# Changes to an antibody Fv against HesB

The target is HesB from Nocardioides plantarum, an iron–sulfur cluster assembly protein. Its binding site combines a helix, an exposed strand and a hairpin that carries both hydrophobic and charged side chains.

Target sequence: MLTLTENASTIVRDITAQPEHTETAGLRIAADGDPSSFTIAPVTGAEPADLVVEQAGATVFLDEGAAEVLDDKILDAAIDDQGRVEFALAHQA

Starting Fv: VH: EVQLVESGGGLVQPGGSLRLSCAASGYTPLMFLVNWVRQAPGKGLEWVGWILELNGRTTYAADFKRRFTFSLDTSKSTAYLQMNSLRAEDTAVYYCAKRSILGKYSPEGVRVWGQGTLVTVSS VL: DIQMTQSPSSLSASVGDRVTITCSASQDVSDYLNWYQQKPGKAPKVLIYFADKLQSGVPSRFSGSGSGTDFTLTISSLQPEDFATYYCQQDYSSPWTFGQGTKVEIK

This is the structural model for those sequences.
């Protein structure tokens, strides 16, 4: 199952915070049939077939393709000097 | 659809100060960077700088970093531009614009501009 | 600082014409290039972001192309509402500079 670094958990919590959807909101990562390219967006809830990953107050939803590709990965995140989020993947040990 | 509304513009004397506001019309997640851009009458667009909603980090164009200060009140979904030591050449319409920090991962990206607020610096 | 140079500075065209505006960066900006449309007395409106991505709600007659230093905005068939000033902007490296603008006028 995908795991998050502390930095990734913090960023995911912050960018998905929605007062009216506190219990259901999260960050959705989708492959949309292309496992080499992901789309990422805050959403108010999971789609029916999504895998839900919860860690340290951060919630990530994965479509079937993303869930398969990311199963053995660690998600890391940082903000670069131009204000852009950079996500990175590493293998779990 | 989120809308941005700038306010706080007006007439001010040289050397004076003014604080502009950029308020969102609804809740937005903290996934945006707030740009400030200005346009002098009859001139092109000039980048003033940005503030990152997530952590308050700022970057200013060199001409402004000693006189202008960005800030946030995230509880009000509002960004501020404090302008000090104003000069006649600061006369312009000031815009705020939000840009998603997820740009390359989000196919749409959110790029929204306010209508602007006029600042006139004149004796 | 990265300078953005638009060409032409102005042009005259008729409804139905194909219009091409170019934008050259003094340094590589990858795909971090945006196009804006501005009508008199109005705020700029995003047309294209990330060099070739069409903003939601923008008509498909607008398209962007290019990468690195040379970029193009194309209007495939000019409409009456397209007479405006167009700006490119890089958001690769601060300061996030704009081109000087291209005014598209009725012929």

Binder residues are marked VH or VL and numbered sequentially along each chain; unmarked residues belong to the target. All structures and binding effects here are computed estimates, untested by experiment. Each round modifies the reference, the best design up to that point.

## Round 1: VH P29L + L54H

VH Pro29 grazes Ile15, Ala17 and Gln18, while VH Leu54 rests against Asp14 and Ile79. Following these changes, the modeled complex shows impaired binding.

VH Leu29 meets Gln18, and VH His54 keeps both neighbors while hydrogen-bonding to Asp14. That bond may not repay the cost of burying a polar ring. The starting design remains the reference.

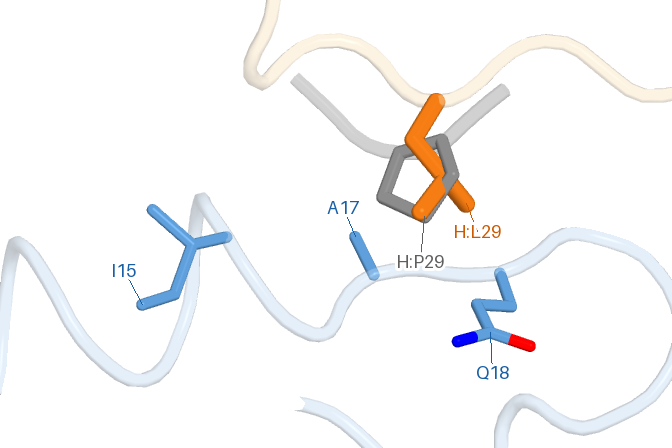
VH P29L beside Ile15, Ala17 and Gln18, with the old side chain gray, the new one orange and target residues blue. The close-ups each come from a single predicted structure, whose polar contacts are dashed; the text goes by what most predictions agree on, which may be fewer bonds.

## Round 2: VH L33S + I101W + VL Y92S

VH Leu33 skims Gln82 and Gly83, VH Ile101 meets Val85 through both side chain and backbone, and the VL Tyr92 backbone bonds to Arg84. This variant will presumably bind far more weakly than the reference.

No reliable bound structure emerges. Tryptophan may be too large beside Val85, but there are no contacts to confirm this.

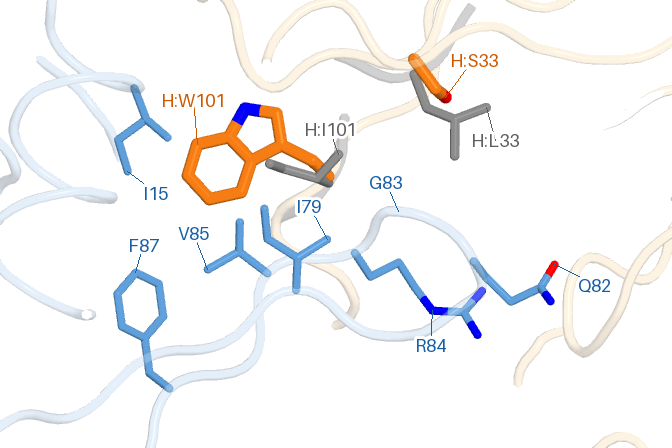
VH I101W + L33S with Gln82, Gly83 and Val85.

## Round 3: VH L33I + I101L + VL Y92E

The same positions, facing Gly83, Val85 and Arg84, now take two isomer swaps and an acid. Together they are predicted to weaken binding.

VH Ile33 settles against Gly83, while VH Leu101 and VL Glu92 preserve their predecessors' interactions. The contacts do not explain the loss.

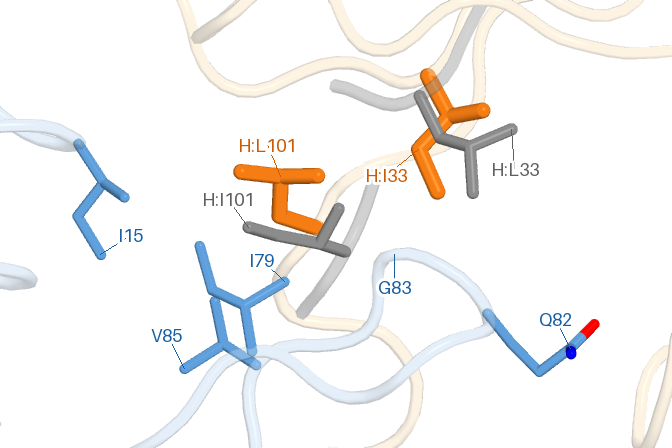
VH I101L + L33I near Gly83 and Val85.

## Round 4: VH R57A + P107V

VH Arg57 bonds to the Asp80 backbone and touches Asp81; VH Pro107 lies against Thr39. Were the binder to take on both changes, the expected result would be about the same binding.

VH Val107 still covers Thr39, but VH Ala57 makes no lasting contact, suggesting that the arginine contributes little. Neither change is kept.

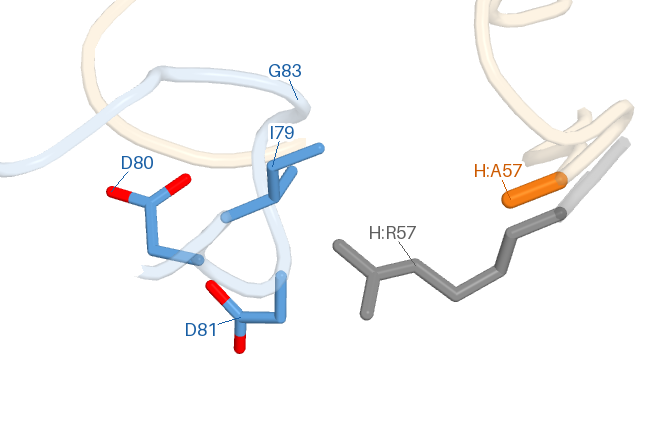
VH R57A beside Asp80 and Asp81.

## Round 5: VH L30M + I101S + P107Q

VH Leu30 has no stable partner, VH Ile101 sits on Val85, and VH Pro107 meets Thr39. When these changes are applied, predicted binding weakens.

VH Met30 reaches Pro42 and VH Gln107 retains Thr39. VH Ser101 keeps the backbone bond to Val85 but loses the hydrophobic packing, a possible source of the decline.

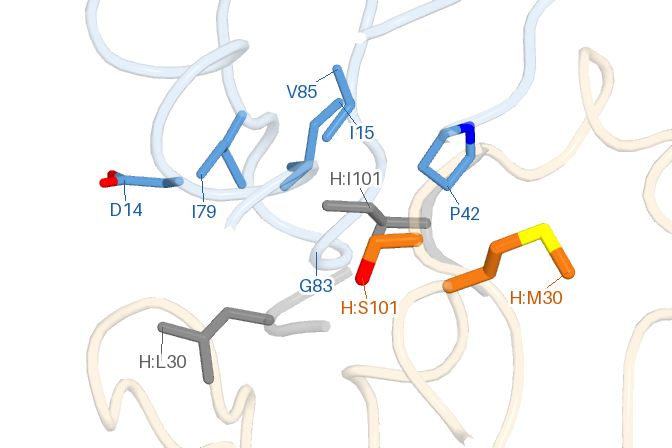
VH I101S + L30M with Pro42 and Val85.

## Round 6: VH W50N + L102Y + Y105V

VH Trp50 covers Gln82 and Gly83, and VH Leu102 nestles among Ile15, Val85 and Phe87. VH Tyr105 touches Glu86 and both packs and hydrogen-bonds with Ile40 and Phe87. The computed effect of this trio is clear: affinity falls sharply.

The binder cannot be placed with confidence. Shrinking two aromatics while enlarging the leucine probably spoils the fit, though the blame cannot be divided.

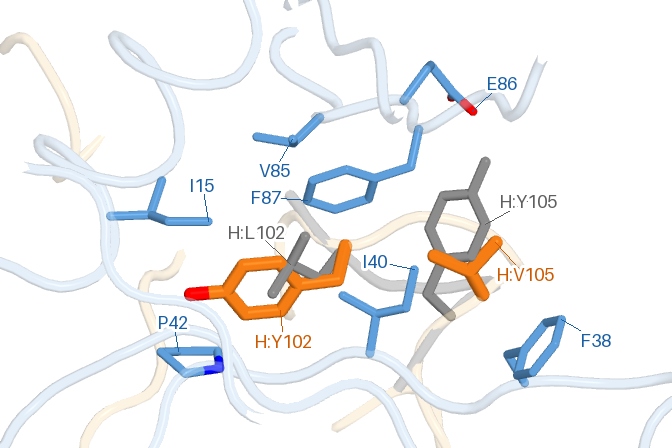
VH Y105V + L102Y with Ile40, Val85 and Phe87.

## Round 7: VH P29L + M31P

VH Pro29 only brushes Ile15, Ala17 and Gln18, and VH Met31 leans on Ile15. Following the pair of changes, the modeled complex shows improved binding.

VH Leu29 now lies against His21, Pro42, Val43 and Thr44, and its backbone bonds to His21. VH Pro31 spans Ile15 and Pro42, while VH Tyr27 gives up packing against Gln18 and Pro19. The same leucine reached only Gln18 in round 1, so the new proline may redirect the loop toward a broader surface. Both changes enter the reference.

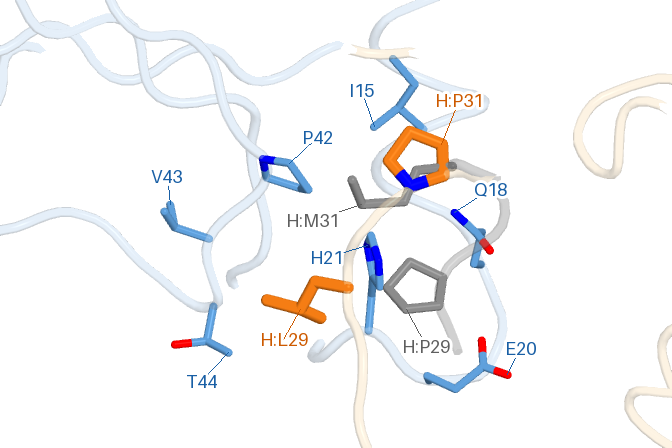
VH P29L + M31P near Ile15, His21 and Pro42 to Thr44, with the old binder laid onto the new pose.

## Round 8: VH S106L + G109E + VL Y92D

VH Ser106 scarcely reaches Ile40, VH Gly109 has no regular contact, and VL Tyr92 bonds to Arg84 through its backbone. This variant is expected to bind more strongly than the reference.

VH Leu106 covers Ala41, and VH Arg99 gains a bond to the Gly83 backbone, although VH Leu29 leaves His21. VH Glu109 finds no partner, and VL Asp92 only grazes Gln82 and Arg84. Added hydrophobic burial may help, as may negative charge near Arg84. All three changes carry forward.

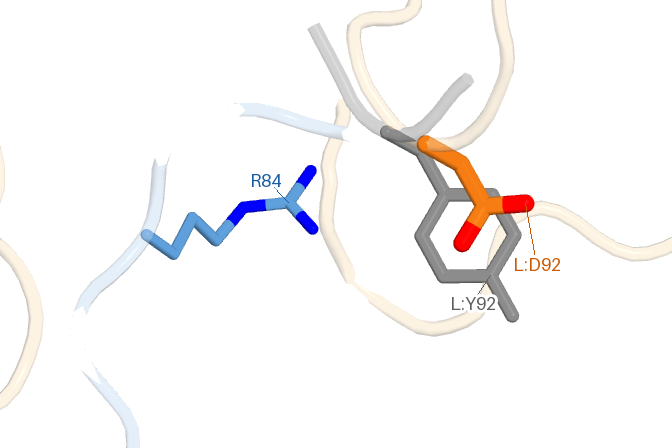
VL Y92D beside Arg84.

## Round 9: VH L102Y + VL Y32F

VH Leu102 fits against Val85 and Phe87, and VL Tyr32 flanks Arg84. The two changes greatly weaken predicted binding.

VL Phe32 retains Arg84, which gains a salt bridge to VL Asp91. VH Tyr102, however, abandons Val85 and Phe87 for Ile15 and Pro42, bonding to the Ile15 backbone, and VH Leu29 loses Pro42 through Thr44. The larger ring plausibly displaces that neighboring loop.

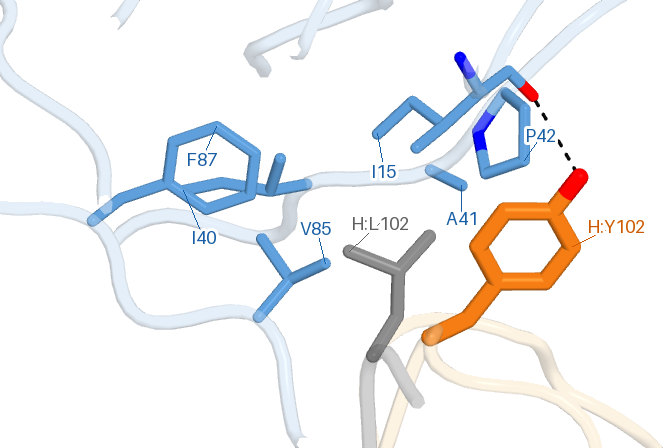
VH L102Y among Ile15, Pro42, Val85 and Phe87.

## Round 10: VH L30P + VL D91H

In the reference, VH Leu30 touches Pro42 and the VL Asp91 backbone bonds to Arg84. Were the binder to adopt these changes, a large loss of binding would be expected.

Both contacts survive, but VH Leu29 loses Val43 and Thr44, and VH Arg99 releases Gly83. Another proline may distort the loop, and removing an acid near Arg84 may add to the cost.

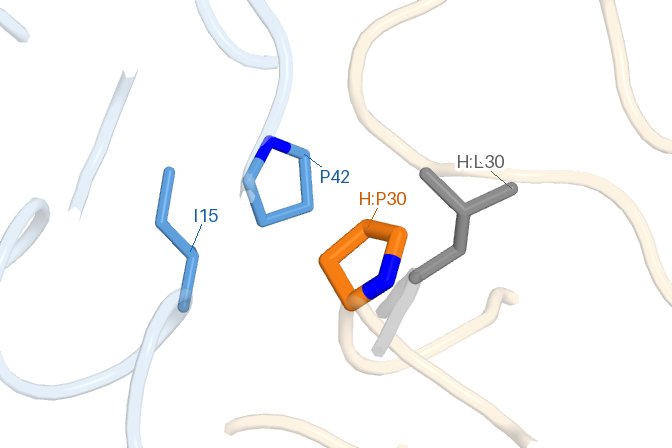
VH L30P near Ile15 and Pro42.

## Round 11: VH L29V + L30V + VL D91Q

VH Leu29 stretches along Pro42 to Thr44, VH Leu30 shares Pro42, and VL Asp91 bonds to Arg84. When all three are replaced, the modeled hold on the target should weaken.

Both valines touch Pro42, but VH Val29 trades Val43 and Thr44 for His21. VL Gln91 keeps the backbone bond without the charge. Shorter reach or lost electrostatic attraction could be responsible.

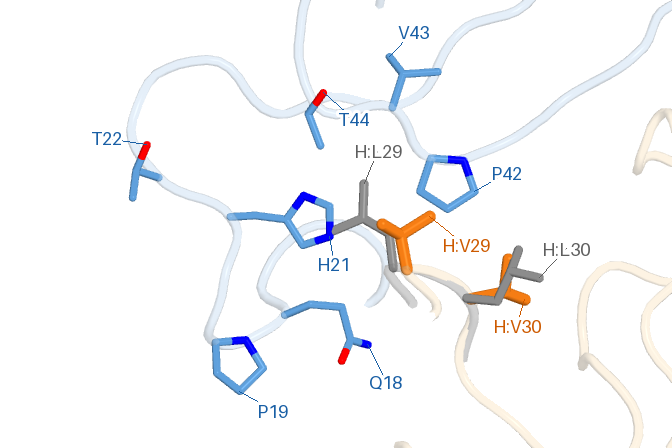
VH L29V + L30V with His21, Pro42, Val43 and Thr44.

## Round 12: VH R57S + R99K

VH Arg57 bonds to the Asp80 backbone; VH Arg99 bonds to those of Gln82 and Gly83, close to the likewise positive Arg84. Here is what the pair does to computed affinity: it stays about level.

VH Ser57 disengages, and VH Lys99 loses the bonds while remaining near Arg84. These bonds may be worth little more than the bonds to water that replace them. The reference stands.

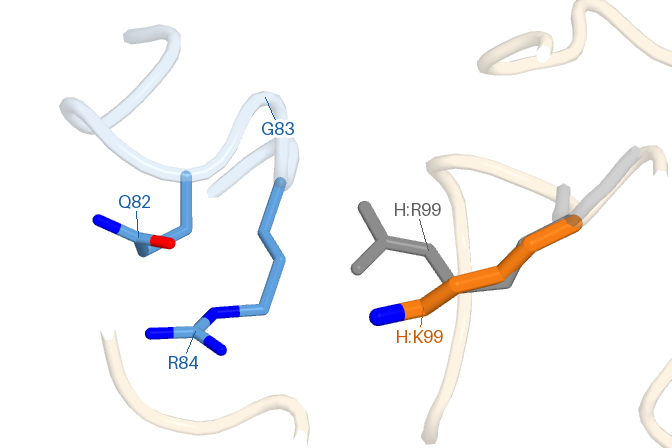
VH R99K beside Gln82, Gly83 and Arg84.

## Round 13: VH K104N + VL D91N

VH Lys104 forms a salt bridge with Glu86, and the VL Asp91 backbone engages Arg84. Following neutralization of both, the modeled complex shows severely impaired binding.

VH Asn104 has no lasting contact, whereas VL Asn91 keeps the backbone bond. Charge complementarity with the hairpin probably matters, though the two contributions cannot be separated.

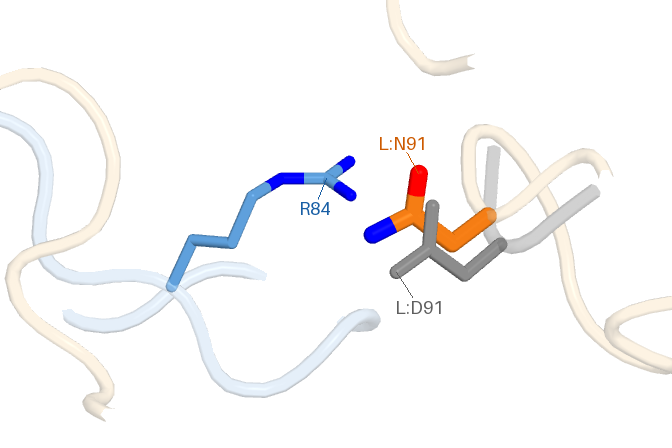
VL D91N beside Arg84.

## Round 14: VH L52F + L102F + Y105L

VH Leu52 touches Ile79, VH Leu102 meets Val85 and Phe87, and VH Tyr105 packs and bonds with Ile40 and Phe87. The variant will presumably bind much more weakly than the reference.

VH Phe52 adds Gly83, and VH Phe102 exchanges Val85 for Pro42. VH Leu105 retains the packing without the hydrogen bonds, and the Glu86 salt bridge disappears. Together these suggest a poorly seated VH CDR3 loop.

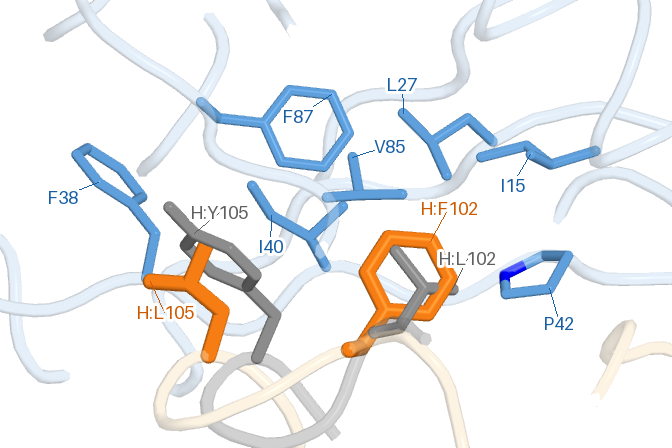
VH L102F + Y105L among Ile40, Pro42, Val85 and Phe87.

## Round 15: VH I101T + L102M + VL W96Y

VH Ile101 contacts Gly83 and Val85, VH Leu102 contacts Val85 and Phe87, and VL Trp96 bonds to Gln82. These changes leave predicted binding essentially unchanged.

VH Thr101 keeps only the backbone bond to Val85, and VL Tyr96 preserves the Gln82 bond. Flexible VH Met102 adds Ile15, Ile40 and Pro42 without leaving Val85 or Phe87, perhaps offsetting packing lost elsewhere. The changes are not adopted.

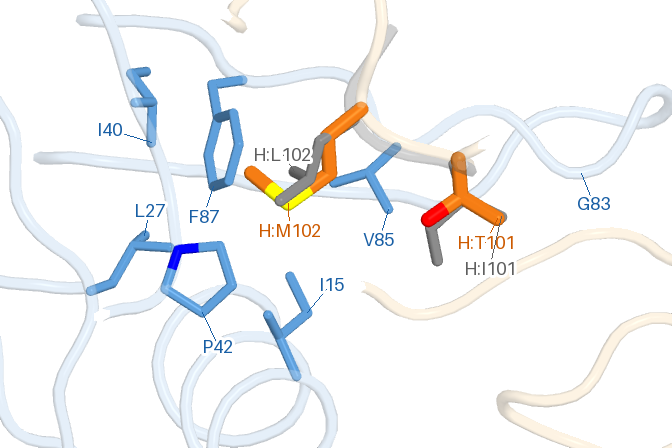
VH L102M + I101T with Ile15, Ile40, Pro42, Val85 and Phe87.

## Round 16: VH I101Y + VL W96Q

VH Ile101 again starts against Gly83 and Val85, with VL Trp96 bonded to Gln82. Were the binder to take on this pair, the predicted result would be a steep loss of binding.

VH Tyr101 holds Val85 and extends to Ile15, which VH Pro31 loses, while VL Gln96 falls away from Gln82. Crowding by the ring and the missing bond are both plausible causes.

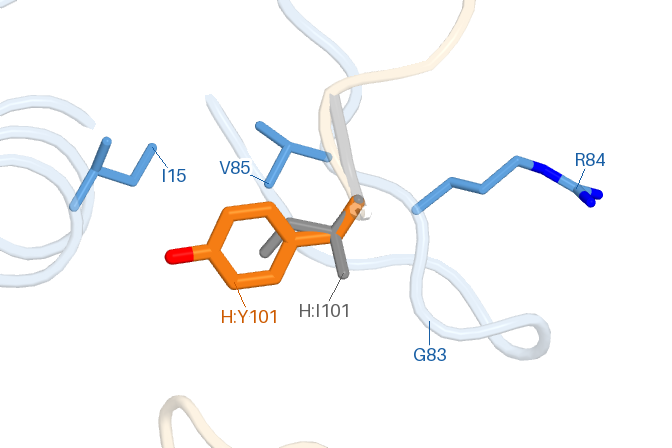
VH I101Y near Ile15, Gly83 and Val85.

## The resulting design and what HesB favors

The best design is that of round 8, carrying VH P29L + M31P + S106L + G109E + VL Y92D. It is predicted to bind far better than the starting Fv, with a confidently modeled interface.

Final Fv: VH: EVQLVESGGGLVQPGGSLRLSCAASGYTLLPFLVNWVRQAPGKGLEWVGWILELNGRTTYAADFKRRFTFSLDTSKSTAYLQMNSLRAEDTAVYYCAKRSILGKYLPEEVRVWGQGTLVTVSS VL: DIQMTQSPSSLSASVGDRVTITCSASQDVSDYLNWYQQKPGKAPKVLIYFADKLQSGVPSRFSGSGSGTDFTLTISSLQPEDFATYYCQQDDSSPWTFGQGTKVEIK

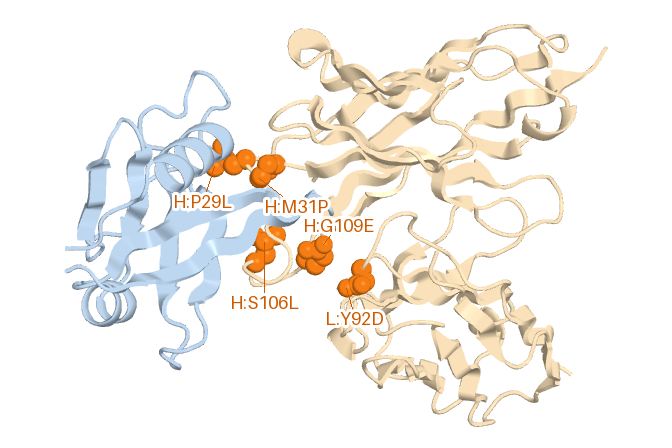
The final complex, with the target pale blue, the binder pale orange and side chains that differ from the start as orange spheres.

The predictions favor a VH CDR3 that pairs its backbone with Val85 and Ile40 and surrounds those bonds with well-fitted side chains. Because every round combines changes, each positional preference is an inference. VH position 101 appears to suit a beta-branched residue, isoleucine or perhaps threonine, and VH position 102 a nonaromatic hydrophobe, leucine or methionine. VH Tyr105 supplies both packing and hydrogen bonds. The favored design also covers Ala41 through Thr44 with VH Leu29, Leu30 and Leu106, while VH Pro31 rests on Ile15.

Around the hairpin, the models prefer complementary charges, with VH Lys104 opposite Glu86 and VL Asp91 near Arg84, plus an aromatic hydrogen-bond donor at VL position 96 for Gln82. VH position 57 looks permissive. The changes to avoid, on these predictions, are aromatic rings at VH 101 or 102, aliphatic replacements for VH Tyr105, a proline at VH 30 beside VH Pro31, and neutralizing the charges that face the hairpin.